# Tuning a minibinder against arsenate reductase ArsC

The surface that this binder covers on the arsenate reductase ArsC centres on an exposed helix, where small nonpolar side chains lie beside an aspartate. Neighbouring loops add charged and polar groups. The binder, a 65-residue miniprotein, lays its first helix across this patch, while a loop and the start of its second helix meet one edge.

Target sequence: MKPKVAFICVHNSCRSQMAEAISKVIASDVFEAYSAGTALKPAINPSAVAVIADKYQLDMNKTQYSKLIETLPAIDIVITMGCNVSCPTLACRHREDWGLEDPTGQSLDAFEGTMNEIEAKVKNLMHRIQRQELL

Starting binder sequence: QQNLTPKQQELYDEIYETEQFIAAYKYMLKKYGKNPDYESVKNAKKMLPKSKKLLKKLKKELAAA

Co-folded model of the target and the binder:
């Protein structure tokens, strides 16, 4: 049974949405990807939508939406997108923070940079799960 | 030289973010607009005029602040 991984940021509109999308593309055989927030914005950031569409040909507005942490199933691994995220304790077996800067309000180039950093971290997470280093 | 109140700074930040949203919606329409079934294209068509109205409102609020 694949572990469940939740990507968490405050608004669930940028970093956590991109992490869910990237994980669904490159890591679906390794873990189930979810994302959520603590204080939602009503929509996925359109710059995040654009850079994910450009790289992965994925339509995030079709496959994903902003949701609260409380709506998630039982989660094995919690990844917080930045150290300033104040997140209620979500019961899980492993927790870590990726320390990503929030690209909100910045250019598409900044979103591309964040997207590429997330991809590298997802690949590393995949390998650690496959090597049974986290659970 | 600008000595901004917290409210004025909040409005500047909202204006800048709204401008980035408008740019992203226009980008989506320009690049992907030939695919009418793409949900993000439908969303951009719906949200672009709303974002332009919001930008106008925010700029008016800033001028009055």
């Amino acid at each position: 049974m694949k572990p469940k991984v939740a990507f968490i940021c405050v608004h669930n509109s940028c970093r956590s949405q991109m992490a869910e999308a990237i994980s669904k593309v490159i890591a679906s055989d390794v873990f189930e990807a979810y994302s959520a927030g603590t204080a939602l914005k009503p929509a996925i950031n359109p710059s995040a939508v654009a850079v994910i569409a450009d790289k992965y040909q994925l339509d995030m507005n079709k496959t994903q939406y902003s949701k609260l942490i409380e709506t998630l199933p039982a989660i094995d691994i919690v990844i917080t997108m930045g150290c300033n995220v104040s997140c209620p304790t979500l019961a899980c077996r492993h927790r870590e923070d990726w320390g990503l800067e929030d690209p909100t309000g910045q250019s598409l180039d900044a979103f591309e940079g964040t997207m590429n950093e997330i991809e590298a971290k997802v690949k590393n997470l995949m390998h650690r799960i496959q090597r049974q280093e986290l659970l | 030289q600008q000595n901004l109140t917290p409210k004025q700074q909040e409005l500047y930040d909202e204006i800048y973010e709204t401008e980035q949203f408008i740019a992203a919606y226009k980008y989506m329409l320009k690049k992907y607009g030939k695919n009418p079934d793409y949900e993000s294209v439908k969303n951009a068509k719906k949200m672009l005029p709303k974002s332009k109205k919001l930008l106008k409102k925010l700029k008016k609020e800033l001028a009055a602040a």

All structures and binding effects described here are computed predictions, not experimental observations. Mutations always refer to the binder. Each mutant is built on and compared with the reference, the best design so far, which at first is the starting sequence.

## The binder's loop and second helix

The first mutation is Y38M, in the binder's loop. The tyrosine rests against target D59 and hydrogen-bonds to the backbone of target L58. With Y38M, the model suggests, the binder may well bind ArsC more avidly, and this mutant becomes the reference. Methionine keeps the D59 contact and gives up the hydrogen bond. That bond appears dispensable, and a slimmer, more flexible side chain may fit the loop more easily.

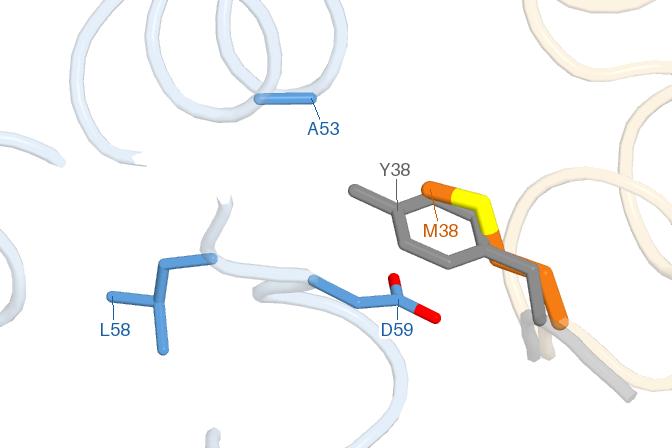
Y38M near target A53, L58 and D59, with the old side chain in gray, the new one in orange and target residues in blue. Each close-up shows one of several predicted models, with close polar atoms joined by dashes; the text follows the consensus of the predictions, so the two can differ.

N43Q lengthens a side chain on the second helix that only grazes target N61. After this mutation, the predicted affinity is about the same, so the reference stands. Glutamine brushes target A43 as well as N61, but such glancing contacts probably contribute little.

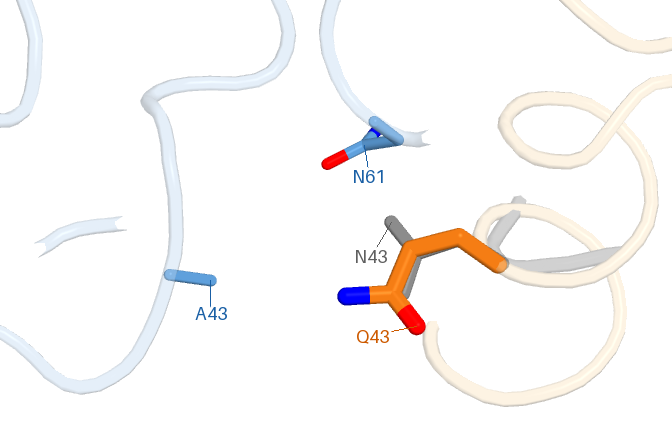
N43Q beside target A43 and N61.

## Around the target's aspartates

Y27R+M38H alters both the first helix and the loop. Binder Y27 lies against target A50, D54 and L108 and hydrogen-bonds to D54, while binder M38 touches target D59. Should the binder carry this pair, its affinity is expected to fall sharply, and the mutant is dropped. The model finds no reliable placement for it on ArsC. Arginine could in principle pair with D54, but it may be a poor substitute for a ring lying on alanine and leucine. The histidine could also be responsible.

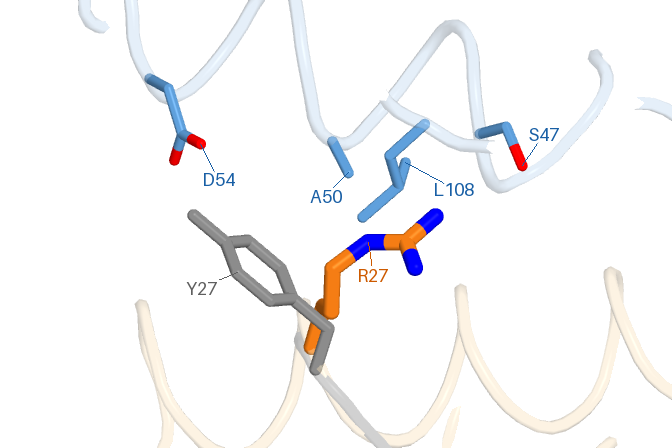
Y27R laid onto the earlier design's pose, with target S47, A50, D54 and L108.

Next comes Y32Q+E39G. Binder Y32 sits against target A53 and hydrogen-bonds to the backbone of A53 and D54, as well as to the D54 side chain. Binder E39 leans on target N61 and K62, and its backbone hydrogen-bonds to target D59. When the pair is evaluated for binding, the computed call is unfavorable, and neither mutation is kept.

Glutamine retains the A53 interactions but loses those with D54, and glycine keeps only the backbone bond. The salt bridge from binder K31 to target D54 also disappears, along with contacts from binder E17 and Q20 to target G105 and Q106. Gains elsewhere, including hydrogen bonds from binder Y16 and Y27 to target G105 and E112 respectively, apparently fail to compensate. A looser hold around D54 and the flexibility of glycine in a helix are both plausible causes.

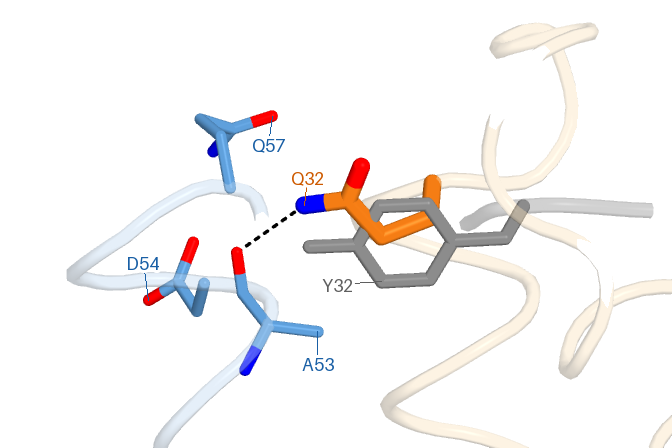
Y32Q with target A53, D54 and Q57.

Y32E changes only the tyrosine that meets target A53 and D54. Compared with the reference, it is predicted to reduce affinity greatly, and it is discarded. No dependable bound structure emerges. The likely trouble is that the mutation both removes a ring and brings a negative charge close to D54 and the nearby backbone carbonyls.

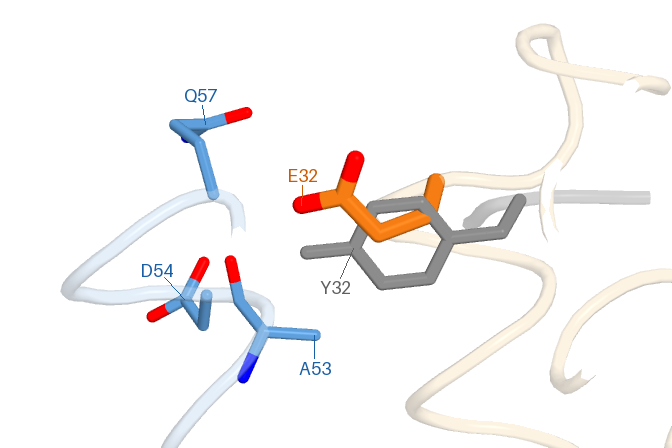
Y32E with target A53, D54 and Q57.

## Target P46 and the flanks of the site

In F21H+E39Y, the original phenylalanine contacts target N45 and P46, and the glutamate contacts target D59, N61 and K62. In terms of predicted binding, the pair is neither a gain nor a loss, so the reference is unchanged. Histidine still meets P46 but not N45, tyrosine reproduces the glutamate's contacts, and binder M28 loses touch with target V49. Position 39 probably tolerates the swap because its hydrogen bond comes from the backbone.

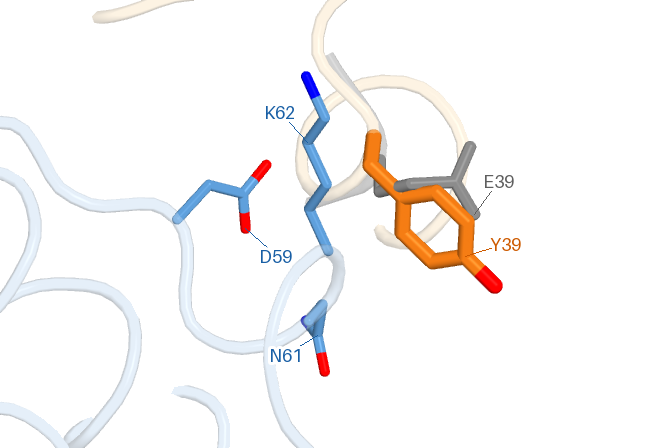
E39Y alongside target D59, N61 and K62.

Y16M+M28I lies within the first helix, where Y16 touches target G105 and M28 covers target V49 and A50. With these mutations, the modelled binder may well hold ArsC more tightly, and both pass into the new reference. Isoleucine covers the same residues, M16 makes no lasting target contact, and binder E17 shifts from target G105 to T104. The less flexible isoleucine may pay a smaller price for settling onto this nonpolar patch, although its effect cannot be separated from that of Y16M.

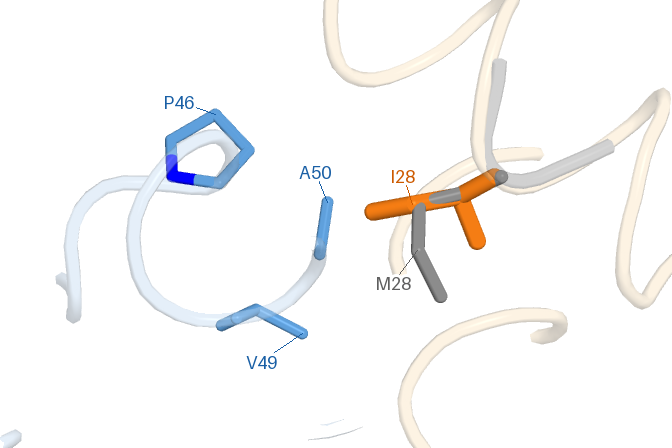
M28I with target P46, V49 and A50.

F21A+A23V trims away the ring that lies on target N45 and P46 and enlarges an alanine that has no stable contact with ArsC. After these mutations, the computed affinity is higher, and the mutant takes over as the reference. A21 reaches only P46, and V23 remains without a steady partner on the target. The contacts do not explain the gain. Alanine's preference for helices might help, but either mutation could be responsible.

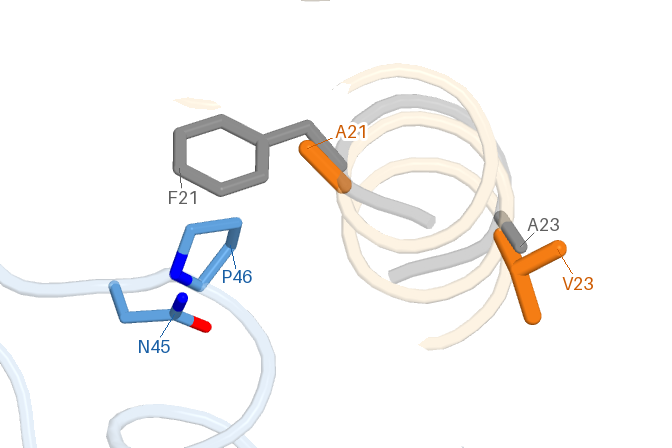
F21A+A23V, shown with target N45 and P46.

M38L revisits the loop residue that rests on target D59. Should the binder carry leucine here, its affinity is expected to hold steady, so methionine stays. Leucine makes the same contact, which suggests that either medium-sized nonpolar side chain will serve.

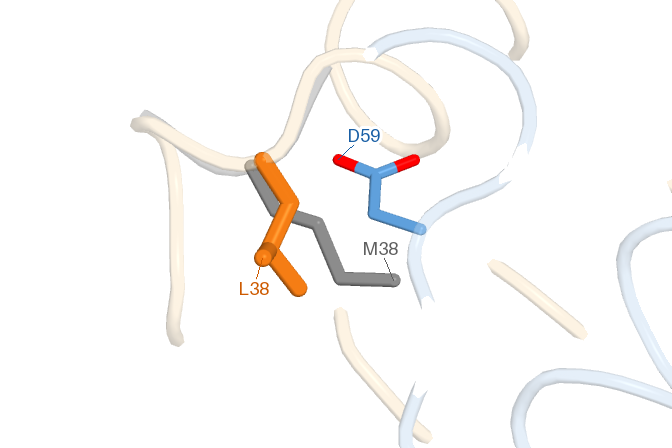
M38L next to target D59.

## Small binder side chains facing the target

A24H replaces a methyl group on the first helix that sits against target P46 and S47. Evaluated for its effect on binding, it draws a strongly unfavorable prediction and is not retained. The mutant cannot be placed on ArsC with confidence. Alanine probably lets the binder and target helices approach closely, leaving too little room for a ring.

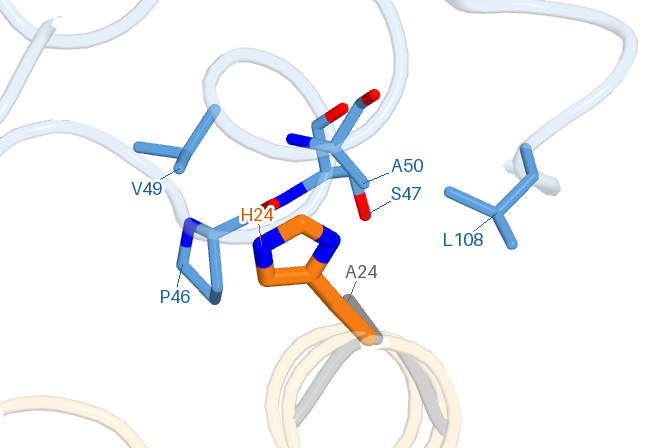
A24H overlaid on the earlier design's pose, with target P46, S47, V49, A50 and L108.

S40R sits near the start of the second helix. The serine hydrogen-bonds to target D59 and N61 through its side chain, and to D59 through its backbone. Relative to the reference, S40R is predicted to reduce affinity severely, so serine remains. The model yields no convincing complex. Although the nearby aspartate offers an opposite charge, arginine is probably too large for the space that serine occupies.

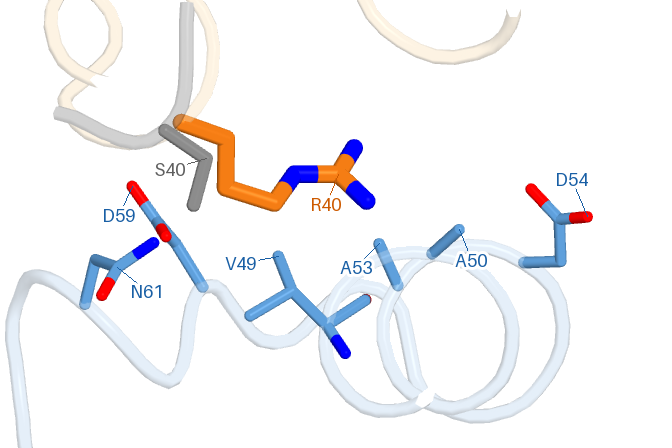
S40R laid onto the earlier design's pose, with target V49, A50, A53, D54, D59 and N61.

E39Q+S40A changes that same serine together with its neighbour, which contacts target D59, N61 and K62. In terms of modelled binding, this is neither a step forward nor a step back, and the reference holds. Both backbone bonds to D59 survive, and glutamine still leans on N61 and K62. The serine's hydroxyl bonds vanish, while binder N43 gains a hydrogen bond to target N61 that may offset the loss. Taken with S40R, this suggests that small size matters more at position 40 than the hydroxyl does.

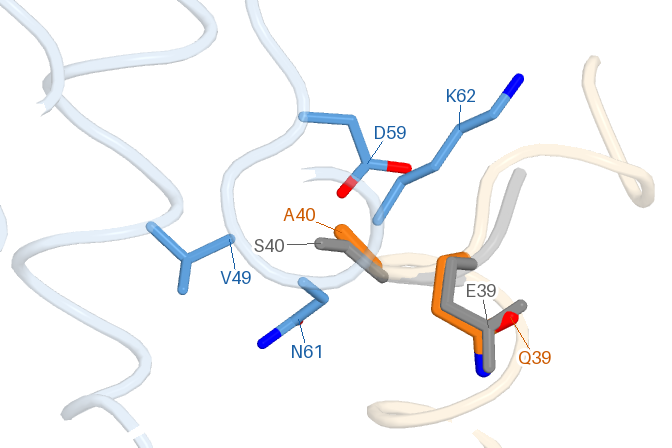
E39Q+S40A with target V49, D59, N61 and K62.

## The helix face around target D54

Y27K+Y32V replaces the tyrosines that hydrogen-bond to target D54. Y27 also covers target A50 and L108, and Y32 covers target A53. With this pair, the binder may well bind far less avidly, according to the prediction, and the mutant is set aside. No trustworthy binding arrangement is found. Losing both aromatic surfaces is a likely cause, though the share of each is unknown. As with Y27R+M38H, a positive charge at position 27 does not rescue the pair.

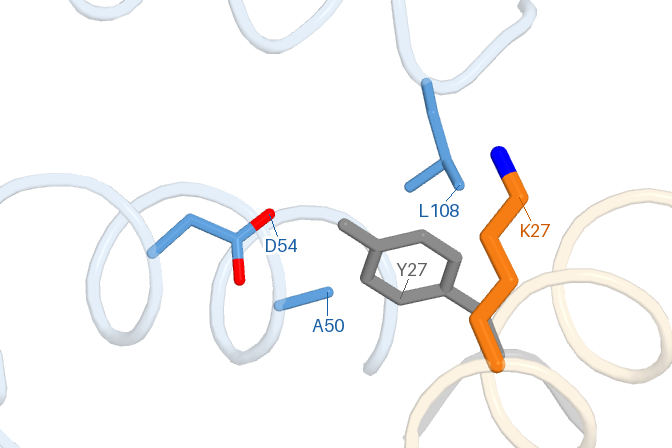
Y27K superimposed on the earlier design's pose, with target A50, D54 and L108.

Y32F removes just the hydroxyl from the tyrosine that hydrogen-bonds to target A53 and D54. After Y32F, the predicted affinity is essentially the same, and the reference keeps its tyrosine. Phenylalanine still lies on A53 but makes no hydrogen bonds. Binder A21 also slips away from target P46, and binder K31 fits less closely against D54 while keeping its salt bridge. Since the mutants with glutamine, glutamate or valine here all fare worse, the ring seems to be the valuable part, although only glutamate is tested alone.

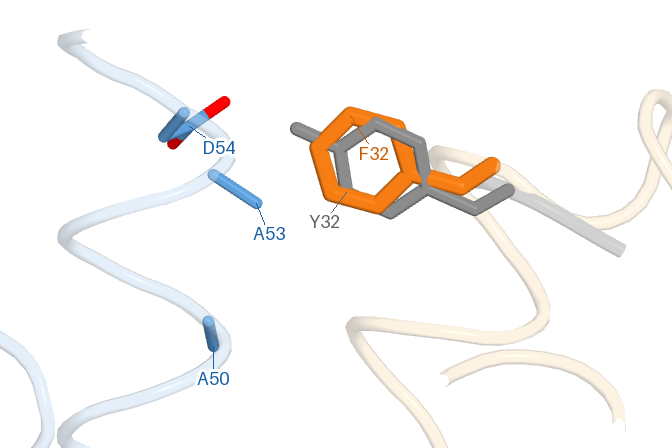
Y32F with target A50, A53 and D54.

K31E+Y32Q changes the lysine that touches and salt-bridges to target D54, along with the adjacent tyrosine on target A53. Should the binder carry both, its computed affinity will fall steeply, so neither goes forward. Its position on ArsC becomes uncertain. Reversing the charge probably turns attraction to D54 into repulsion, on top of the loss of the ring. The milder decline of Y32Q+E39G fits this reading, although that mutant is built on an earlier reference.

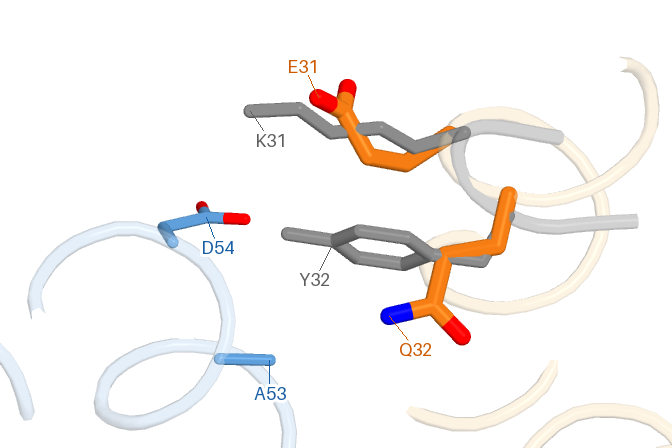
K31E+Y32Q beside target A53 and D54.

## The helix face around target P46

A21G+Y25R changes first-helix residues that both lie against target P46. Assessed for binding, the pair receives a neutral prediction, and the reference stays in place. Glycine only skims the proline, whereas arginine maintains contact, perhaps through the nonpolar stretch of its side chain. Neither position appears to need an aromatic ring.

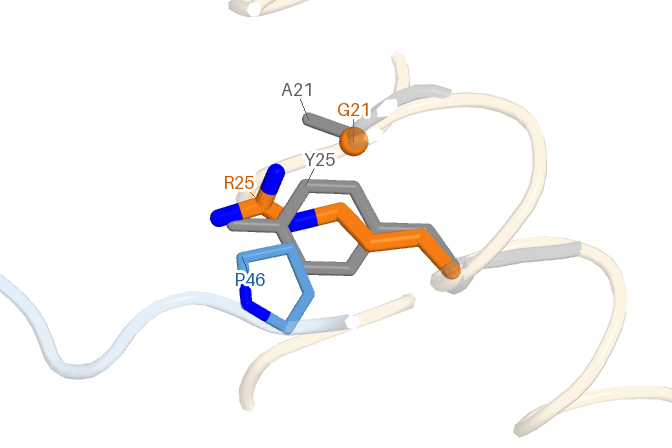
A21G+Y25R around target P46.

A24Y puts a tyrosine in place of the alanine that meets target P46 and S47. Compared with the reference, it is predicted to weaken binding drastically, and alanine is retained. The model cannot settle on a bound arrangement. Together with A24H, this points to crowding between the helices.

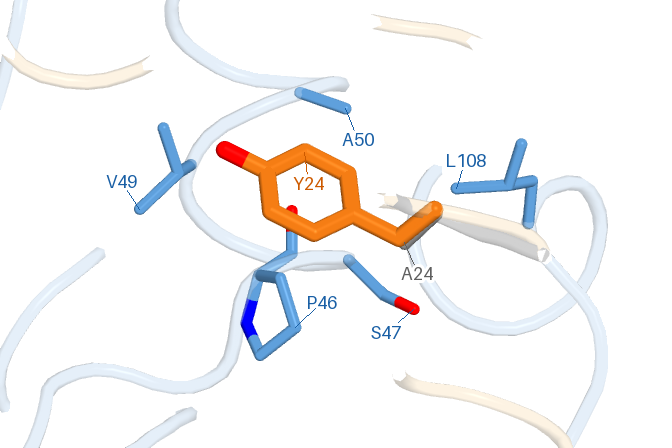
A24Y laid onto the earlier design's pose, with target P46, S47, V49, A50 and L108.

## The whole interface

The best design overall carries Y16M+F21A+A23V+M28I+Y38M. It is predicted to bind far better than the starting binder, and its interface is modelled with confidence.

Final binder sequence: QQNLTPKQQELYDEIMETEQAIVAYKYILKKYGKNPDMESVKNAKKMLPKSKKLLKKLKKELAAA

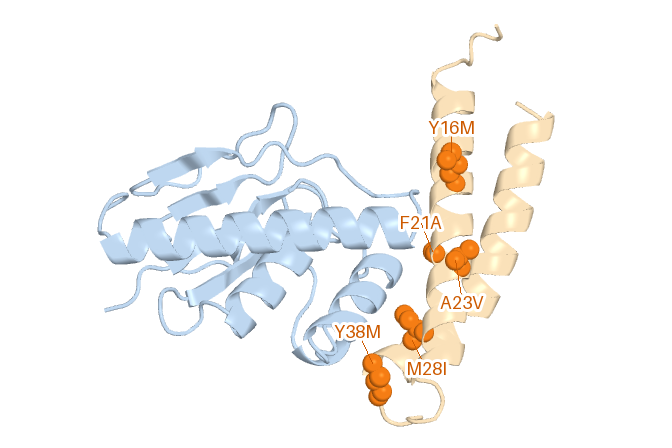
The whole final complex, with the target in pale blue, the binder in pale orange and the side chains that differ from the start as orange spheres.

Against this face of ArsC, the predictions favor a binder that surrounds target D54 with aromatic rings at positions 27 and 32 and a positive charge at 31. The evidence is clearest at 32, where tyrosine or phenylalanine serves, because 27 and 31 are only changed in pairs. The favored design also places a nonpolar isoleucine at 28 over target V49 and A50, and either methionine or leucine suits position 38 beside target D59. Small residues are preferred where the chains appear to come closest: alanine at 24, and serine or alanine at 40, with the backbone of binder residues 39 and 40 bonding to D59.

Binder positions 21, 25, 39 and 43 are more forgiving. Binder E17, which salt-bridges to target K41, and binder Q20, which lies on target G105 and Q106, complete the interface but remain untested. The predictions argue against bulky side chains at binder positions 24 and 40, against negative charge facing target D54, and against giving up the rings at binder positions 27 and 32.